Reading a minibinder's interface with a bacterial Hpt domain

The starting design is an 87-residue helical minibinder that rests mainly its third and fourth helices against the target, an Hpt domain-containing protein from a Bacteroidota bacterium.

Target: MSLPRKSRKGYYDLKYVLQVAGTDEGFVLEMVKYFVQNTPVVLQRLKKYCREENWNDLAAEAHKFAPGLSFLGITVLEEKIRRVEDCATEGARHESLPRLVEEIDKTGNEVVNVLKQDFSLE

Starting design: MTEEEAVLEALDEVAASSEDEEYREFAAELKEEFKRALAEGKGVMEVIIEFKILLKELPEEEAEFYRREGSAIAHELVKKVEEKLAQ

In silico complex, binder last:
């Protein structure tokens, strides 16, 4: 059984990270496990910083989170998290930001669940 | 603990896991490179992936040692970080 390579809904696509890992599918699996474990914590931080209007930490958290989305081909989140980073960097009074963070939280949890199922993770 | 603290702690444990001086020096150098990248604002996942890319791009004359041991280190780092954050 080979590793799942991509989901049908664009929730992930492992093409790039498999190219980086070469034949090291074990590393790819460990990166997926890390993402699944850490993403709920990231989502909570994004919501917290947004509620607190802590734009600096919101931008920094989004900045750190975005590359992993690119590596795992999680296109459903990638554009939104880059937008969050941009808005937070511009500062307060971006009325769309709470809604965008809520969308990221919902979709991020969906991606985590799909990864758990496809990779048989708990 | 933060993800950044976890990966640096994991590197200390990786370095301590071997009596091989070349391995320990490699792990110590890697830790300093990770510290610089983290200070620039990169996340742990990005730093580890960039390390894997660097290993793949090493010239063949650089030695199989670094490519082999570096790949094993990358695996172990991700596992150790997962364990530390789960506590």
């Amino acid at each position: 059984m080979s590793l799942p390579r991509k989901s049908r809904k664009g929730y992930y696509d492992l093409k790039y990270v498999l190219q980086v890992a070469g034949t090291d599918e074990g590393f790819v699996l460990e990166m997926v496990k890390y993402f699944v474990q850490n993403t709920p914590v990231v989502l909570q931080r994004l919501k917290k910083y947004c509620r607190e209007e802590n734009w600096n930490d919101l931008a920094a958290e989004a900045h750190k989170f975005a590359p992993g989305l690119s590596f795992l081909g999680i296109t459903v989140l990638e554009e939104k998290i880059r937008r969050v980073e941009d808005c937070a960097t511009e500062g307060a009074r971006h009325e769309s930001l709470p809604r965008l963070v809520e969308e990221i939280d919902k979709t991020g949890n969906e991606v985590v669940n799909v990864l758990k199922q496809d990779f048989s993770l708990e | 603990m933060t993800e950044e603290e976890a990966v640096l702690e994991a590197l200390d444990e990786v370095a301590a896991s071997s009596e091989d001086e070349e391995y320990r020096e490699f792990a110590a150098e890697l830790k300093e490179e990770f510290k610089r990248a983290l200070a620039e604002g990169k996340g742990v996942m990005e730093v580890i992936i960039e390390f894997k890319i660097l290993l793949k791009e090493l010239p063949e004359e650089e030695a199989e040692f670094y490519r082999r041991e570096g790949s094993a280190i990358a695996h172990e780092l991700v596992k150790k970080v997962e364990e530390k954050l789960a506590q």

On binder helix 3, Met45, Ile48 and Ile49 cover a hydrophobic patch including target Phe27, Met31, Tyr34 and Phe71. Helix 4 runs past target Glu30 and Tyr34, while Glu3 and Glu4 on helix 1 form salt bridges with target Arg45 and Lys64, respectively. All structures and binding effects here are computed, and none has been tested experimentally.

Substitutions are always in the binder. Each variant is made from and compared with the parent, the best design so far.

Problem. Is I48W with I49E a predicted upgrade?

Solution. No, a large downgrade. The parent's isoleucines both contact target Phe27, and Ile49 also reaches Met31 and Phe71. The variant has no reliable modelled pose. Added bulk and a carboxylate may suit this greasy patch poorly, but their effects cannot be separated.

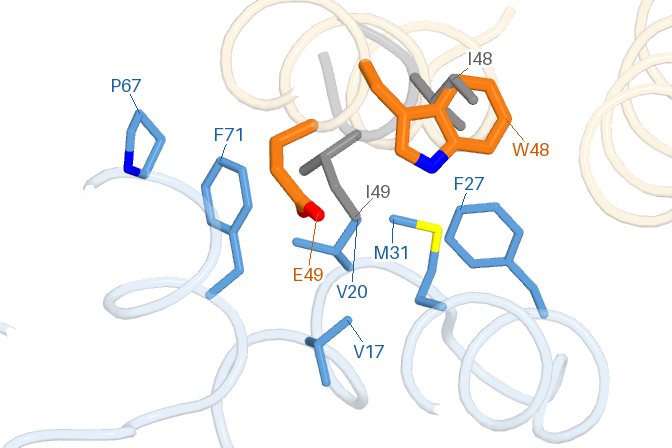
I48W and I49E overlaid on the parent's pose near target Phe27, Met31 and Phe71, with old side chains gray, new ones orange and target residues blue. Only one of the repeated predictions is pictured each time, with dashes for its possible hydrogen bonds; the discussion ignores those that don't recur across predictions.

Problem. Up, down or flat: predicted binding after G43A?

Solution. Down. Loop residue Gly43 only grazes target Lys64. Alanine packs against it, but binder Met45 loses target Gly68 and Leu72. The loop may need glycine's small size or backbone freedom to seat helix 3.

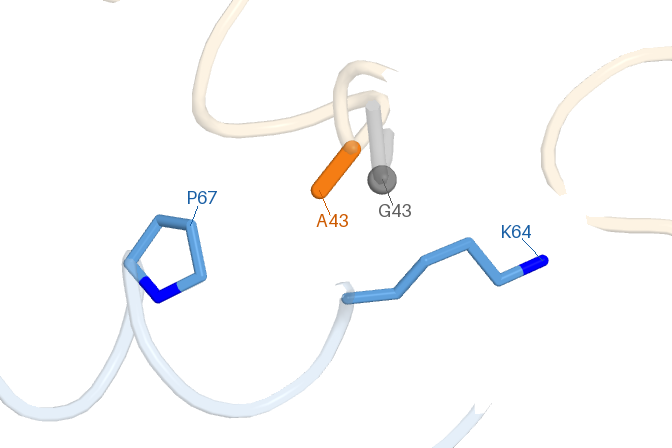
G43A beside target Lys64 and Pro67.

Problem. For modelled binding, is H75A with E82Q an upgrade or a downgrade?

Solution. Neither; a sideways move. On helix 4, alanine gives up nearly all of His75's contact with target Gly26 and Phe27. Glutamine replaces Glu82's like-charge encounter with target Glu30 by a hydrogen bond. A loss and a gain may cancel.

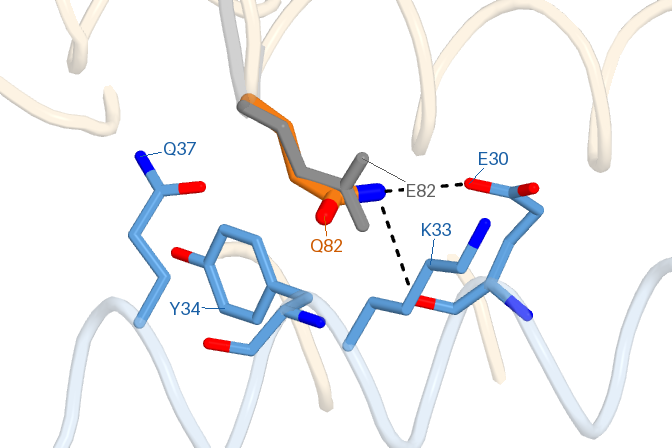
E82Q among target Glu30, Lys33, Tyr34 and Gln37.

Problem. Could you say whether K52V is predicted to favour binding?

Solution. It is neutral. On helix 3, valine keeps Lys52's contact with target Phe27 and trades the Asp24 salt bridge for packing against Val20, apparently an even exchange.

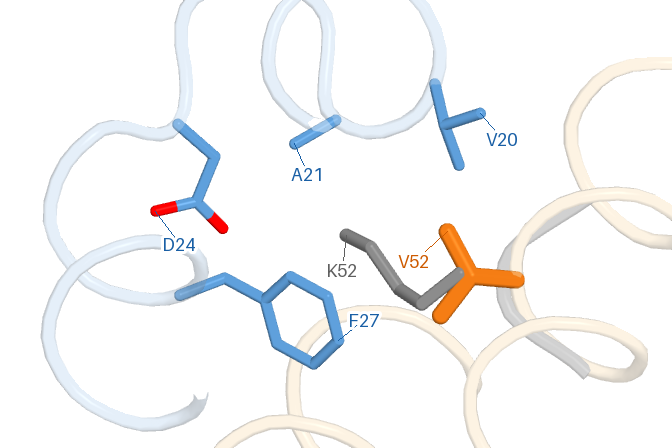
K52V near target Val20, Asp24 and Phe27.

Problem. Is G43S with M45I a predicted upgrade?

Solution. No, a downgrade. Serine leans on target Lys64, as alanine did. The shorter, branched isoleucine gains target Phe71 but loses methionine's reach to Phe35, Gly68 and Leu72. Either substitution could be responsible.

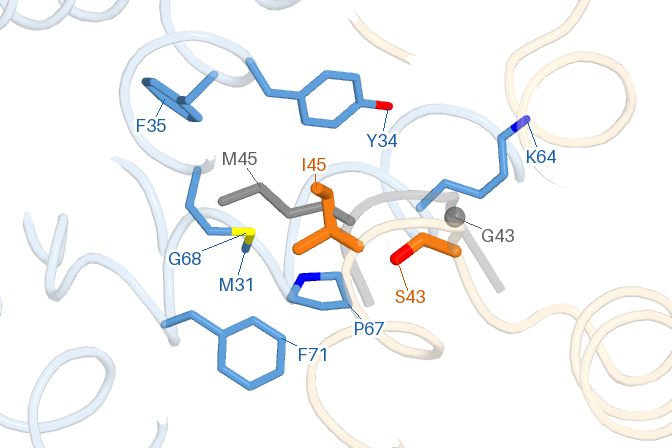
G43S and M45I with target Met31, Tyr34, Lys64 and Phe71.

Problem. Up, down or flat: modelled binding after I49K?

Solution. Flat. Lysine keeps Ile49's contact with target Phe71 but loses Phe27 and Met31. Binder Ile48 picks up Met31, which may compensate, and lysine's long hydrocarbon stem can pack while leaving its charge exposed.

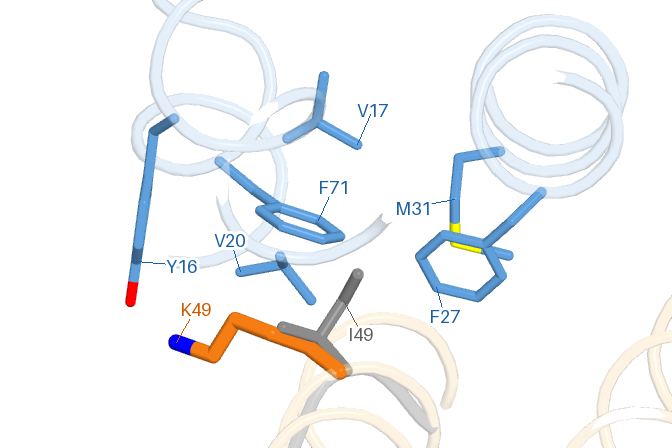
I49K near target Phe27, Met31 and Phe71.

Problem. For predicted binding, is V78D an upgrade or a downgrade?

Solution. A large downgrade. Val78, on helix 4, sits against target Glu30 and Met31. Aspartate gains a hydrogen bond to target Tyr34, but abandons Met31 and brings negative charge close to Glu30. Repulsion and lost hydrophobic packing probably outweigh the new bond.

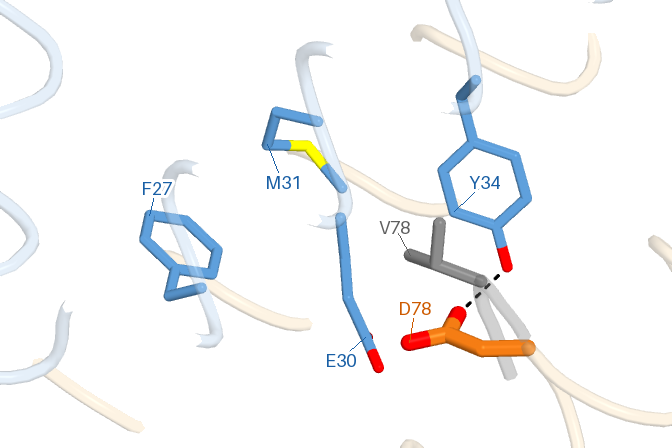
V78D beside target Glu30, Met31 and Tyr34.

Problem. Would E82K with L85K be expected to favour binding?

Solution. The pair is neutral. Lys82 turns the repulsion with target Glu30 into a salt bridge. Leu85 had little contact, and its replacement puts positive charge near target Arg45, perhaps offsetting that gain.

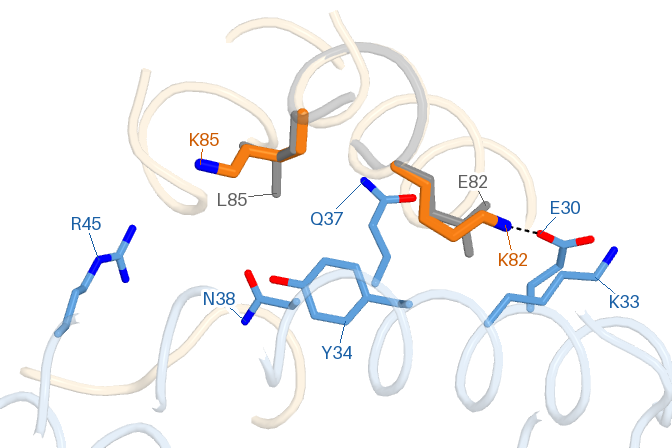
E82K and L85K with target Glu30, Gln37 and Arg45.

Problem. Is E3M a predicted upgrade?

Solution. No, a large downgrade. Methionine contacts target Tyr34 but forfeits Glu3's packing on Asn38 and salt bridge with Arg45. Binder Glu82 also loses its hold on target Tyr34 and Gln37. The charge pair may anchor this end of the interface.

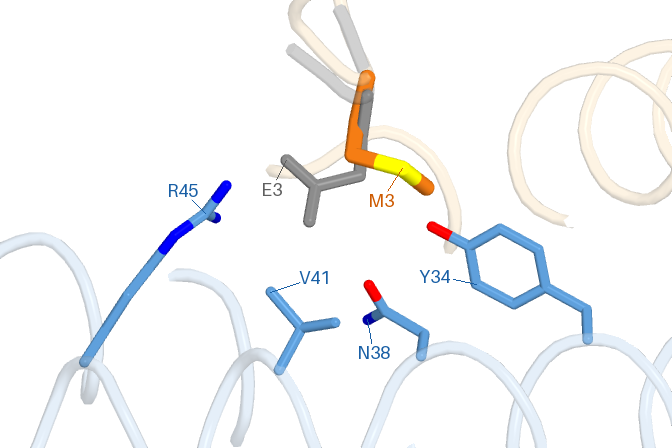
E3M near target Tyr34, Asn38 and Arg45.

Problem. Up, down or flat: computed binding after I48Y?

Solution. Down. Tyrosine contacts target Met31 instead of Phe27, while binder Ala74 loses target Phe27 and binder Val78 loses target Met31. The ring may be too bulky for helices 3 and 4 to settle together.

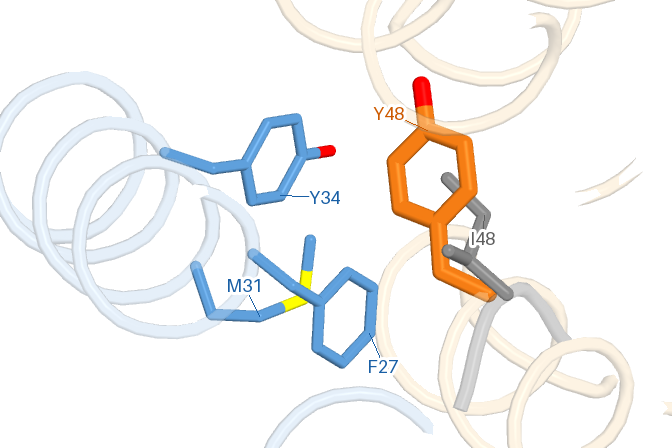
I48Y with target Phe27, Met31 and Tyr34.

Problem. For modelled binding, is E3F an upgrade or a downgrade?

Solution. A large downgrade. Phenylalanine keeps target Asn38 and adds Tyr34 and Val41, but cannot form the Arg45 salt bridge. As with methionine, hydrophobic contact seems a poor replacement for that charge pair.

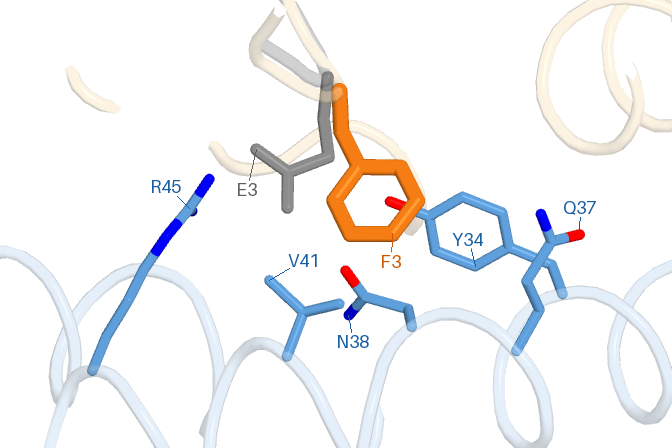
E3F among target Tyr34, Asn38, Val41 and Arg45.

Problem. Could you say whether A86R is predicted to help binding?

Solution. It is neutral. At the end of helix 4, both alanine and arginine merely brush target Gln37. Binder Glu82 loses contact with target Tyr34, without apparent cost.

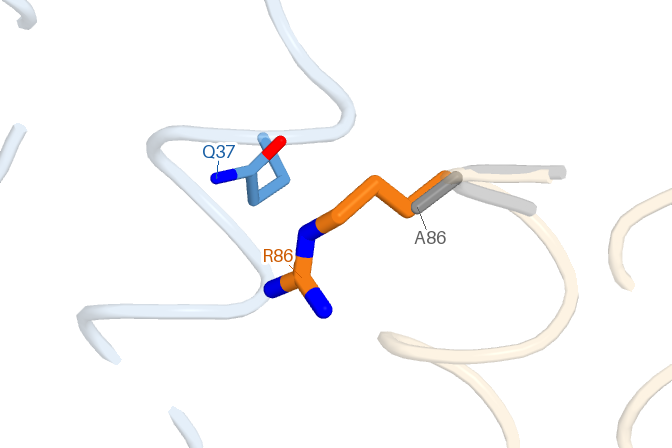
A86R near target Gln37.

Problem. Is G43N with K52N a predicted upgrade?

Solution. No, a large downgrade. The loop glycine goes, as does the lysine that pairs with target Asp24. No dependable pose emerges, so contacts cannot explain the result. Earlier variants cast suspicion on position 43, but neither asparagine is tested alone.

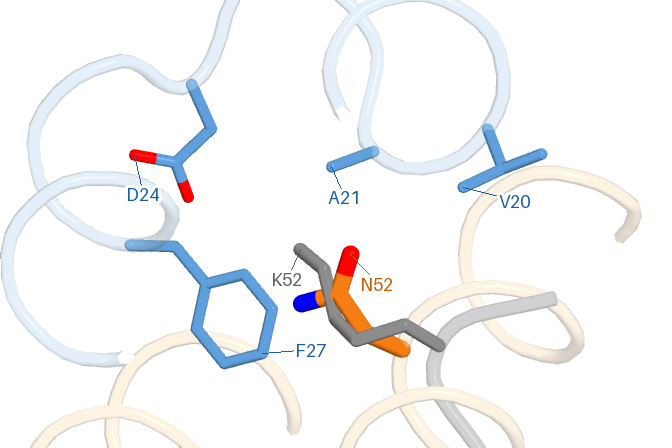
K52N near target Val20, Asp24 and Phe27.

Problem. Up, down or flat: predicted binding after M45F with E46Q?

Solution. Up, and this variant becomes the parent. Phenylalanine keeps methionine's contacts with target Met31, Tyr34, Phe35, Gly68 and Leu72, and adds Phe71. Gln46 retains target Pro67 but releases Phe71, and binder Ile48 gains target Met31. The ring plausibly fills this aromatic-lined pocket better, though the credit belongs to the pair.

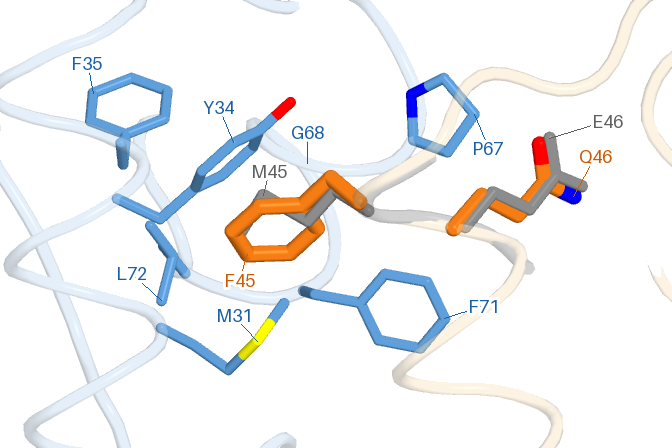
M45F and E46Q with target Met31, Tyr34, Phe35, Pro67 and Phe71.

Problem. For modelled binding, is I48Y on this parent an upgrade or a downgrade?

Solution. A large downgrade. Ile48 touches both target Phe27 and Met31; tyrosine keeps only Met31, and binder Ile49 loses both. Crowding is again a plausible cause.

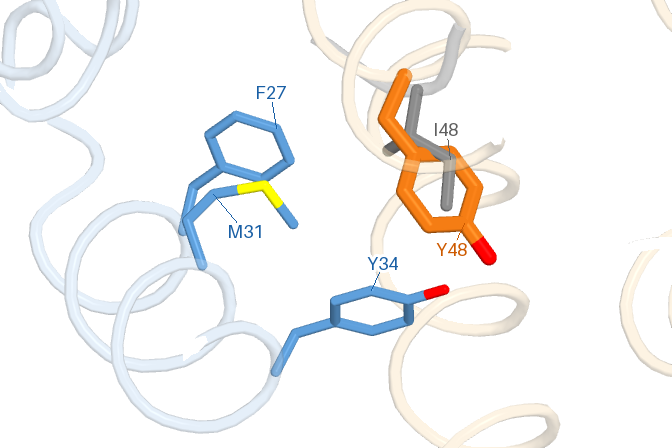
I48Y near target Phe27, Met31 and Tyr34.

Problem. Would F45Y with K52L be expected to favour binding?

Solution. No, it is strongly unfavourable. Tyrosine hydrogen-bonds to the backbone of target Met31 but loses Phe35 and Leu72. Leucine trades the salt bridge with target Asp24 for Val20 packing, and binder Glu3 loses its own bridge. Since valine made the same trade harmlessly, a hydroxyl in the hydrophobic pocket is the likelier culprit, though this is not isolated.

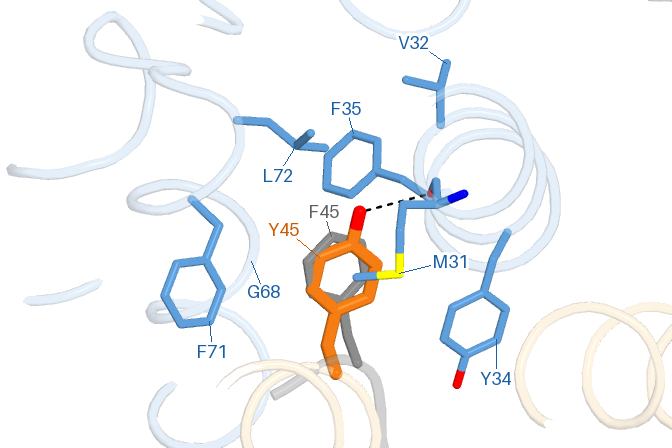
F45Y among target Met31, Tyr34, Phe35 and Leu72.

Problem. Is E82Q alone a predicted upgrade?

Solution. Yes, an upgrade, and it is carried forward. Glutamine replaces the like-charge approach to target Glu30 with a hydrogen bond, adds packing on Lys33 and keeps contact with Tyr34 and Gln37. A neutral amide appears to suit this acidic neighbour. H75A may have masked the benefit earlier, although the parent also differed.

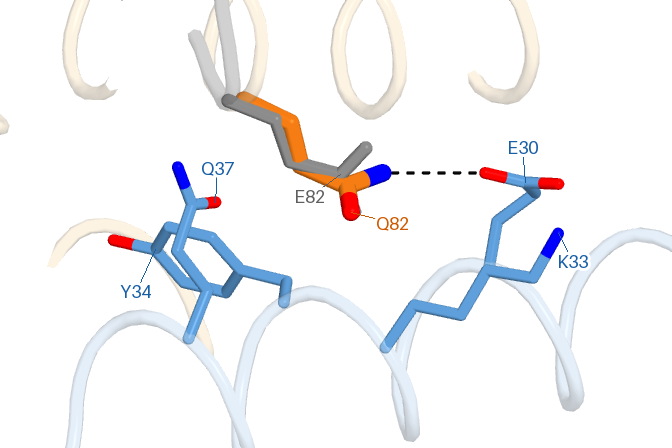
E82Q beside target Glu30, Lys33, Tyr34 and Gln37.

The best design carries M45F, E46Q and E82Q. It has a confidently modelled interface and is predicted to bind far better than the starting design.

Final design: MTEEEAVLEALDEVAASSEDEEYREFAAELKEEFKRALAEGKGVFQVIIEFKILLKELPEEEAEFYRREGSAIAHELVKKVQEKLAQ

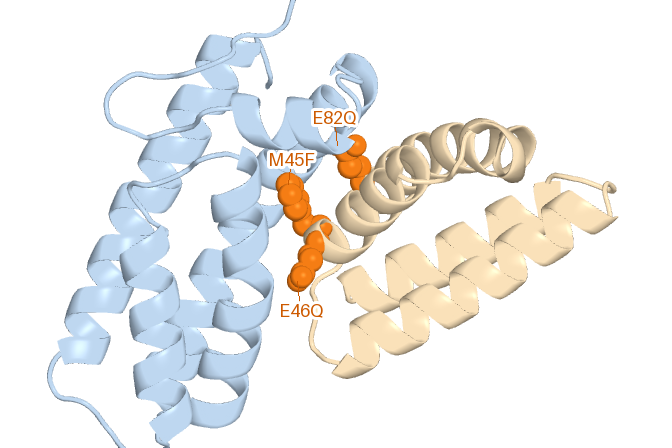
The whole final complex, with the target pale blue, the binder pale orange and side chains that differ from the start as orange spheres.

For this target, the predictions favour a hydrophobic centre with well-matched polar edges. At the centre, they prefer binder Phe45, accompanied by Gln46, in the pocket formed by target Met31, Tyr34, Phe35 and Phe71, with compact, nonpolar Ile48 and Val78 over target Phe27 and Met31. At the edges, they prefer binder Glu3 opposite target Arg45, a neutral amide at binder position 82 beside target Glu30, and glycine at loop position 43. Binder positions 49, 52 and 86 tolerate lysine, valine and arginine, respectively.

The predictions argue against large rings at binder position 48, an acid at 78, hydrophobic replacements at 3, side chains at 43 and, less certainly, a hydroxyl on the ring at 45.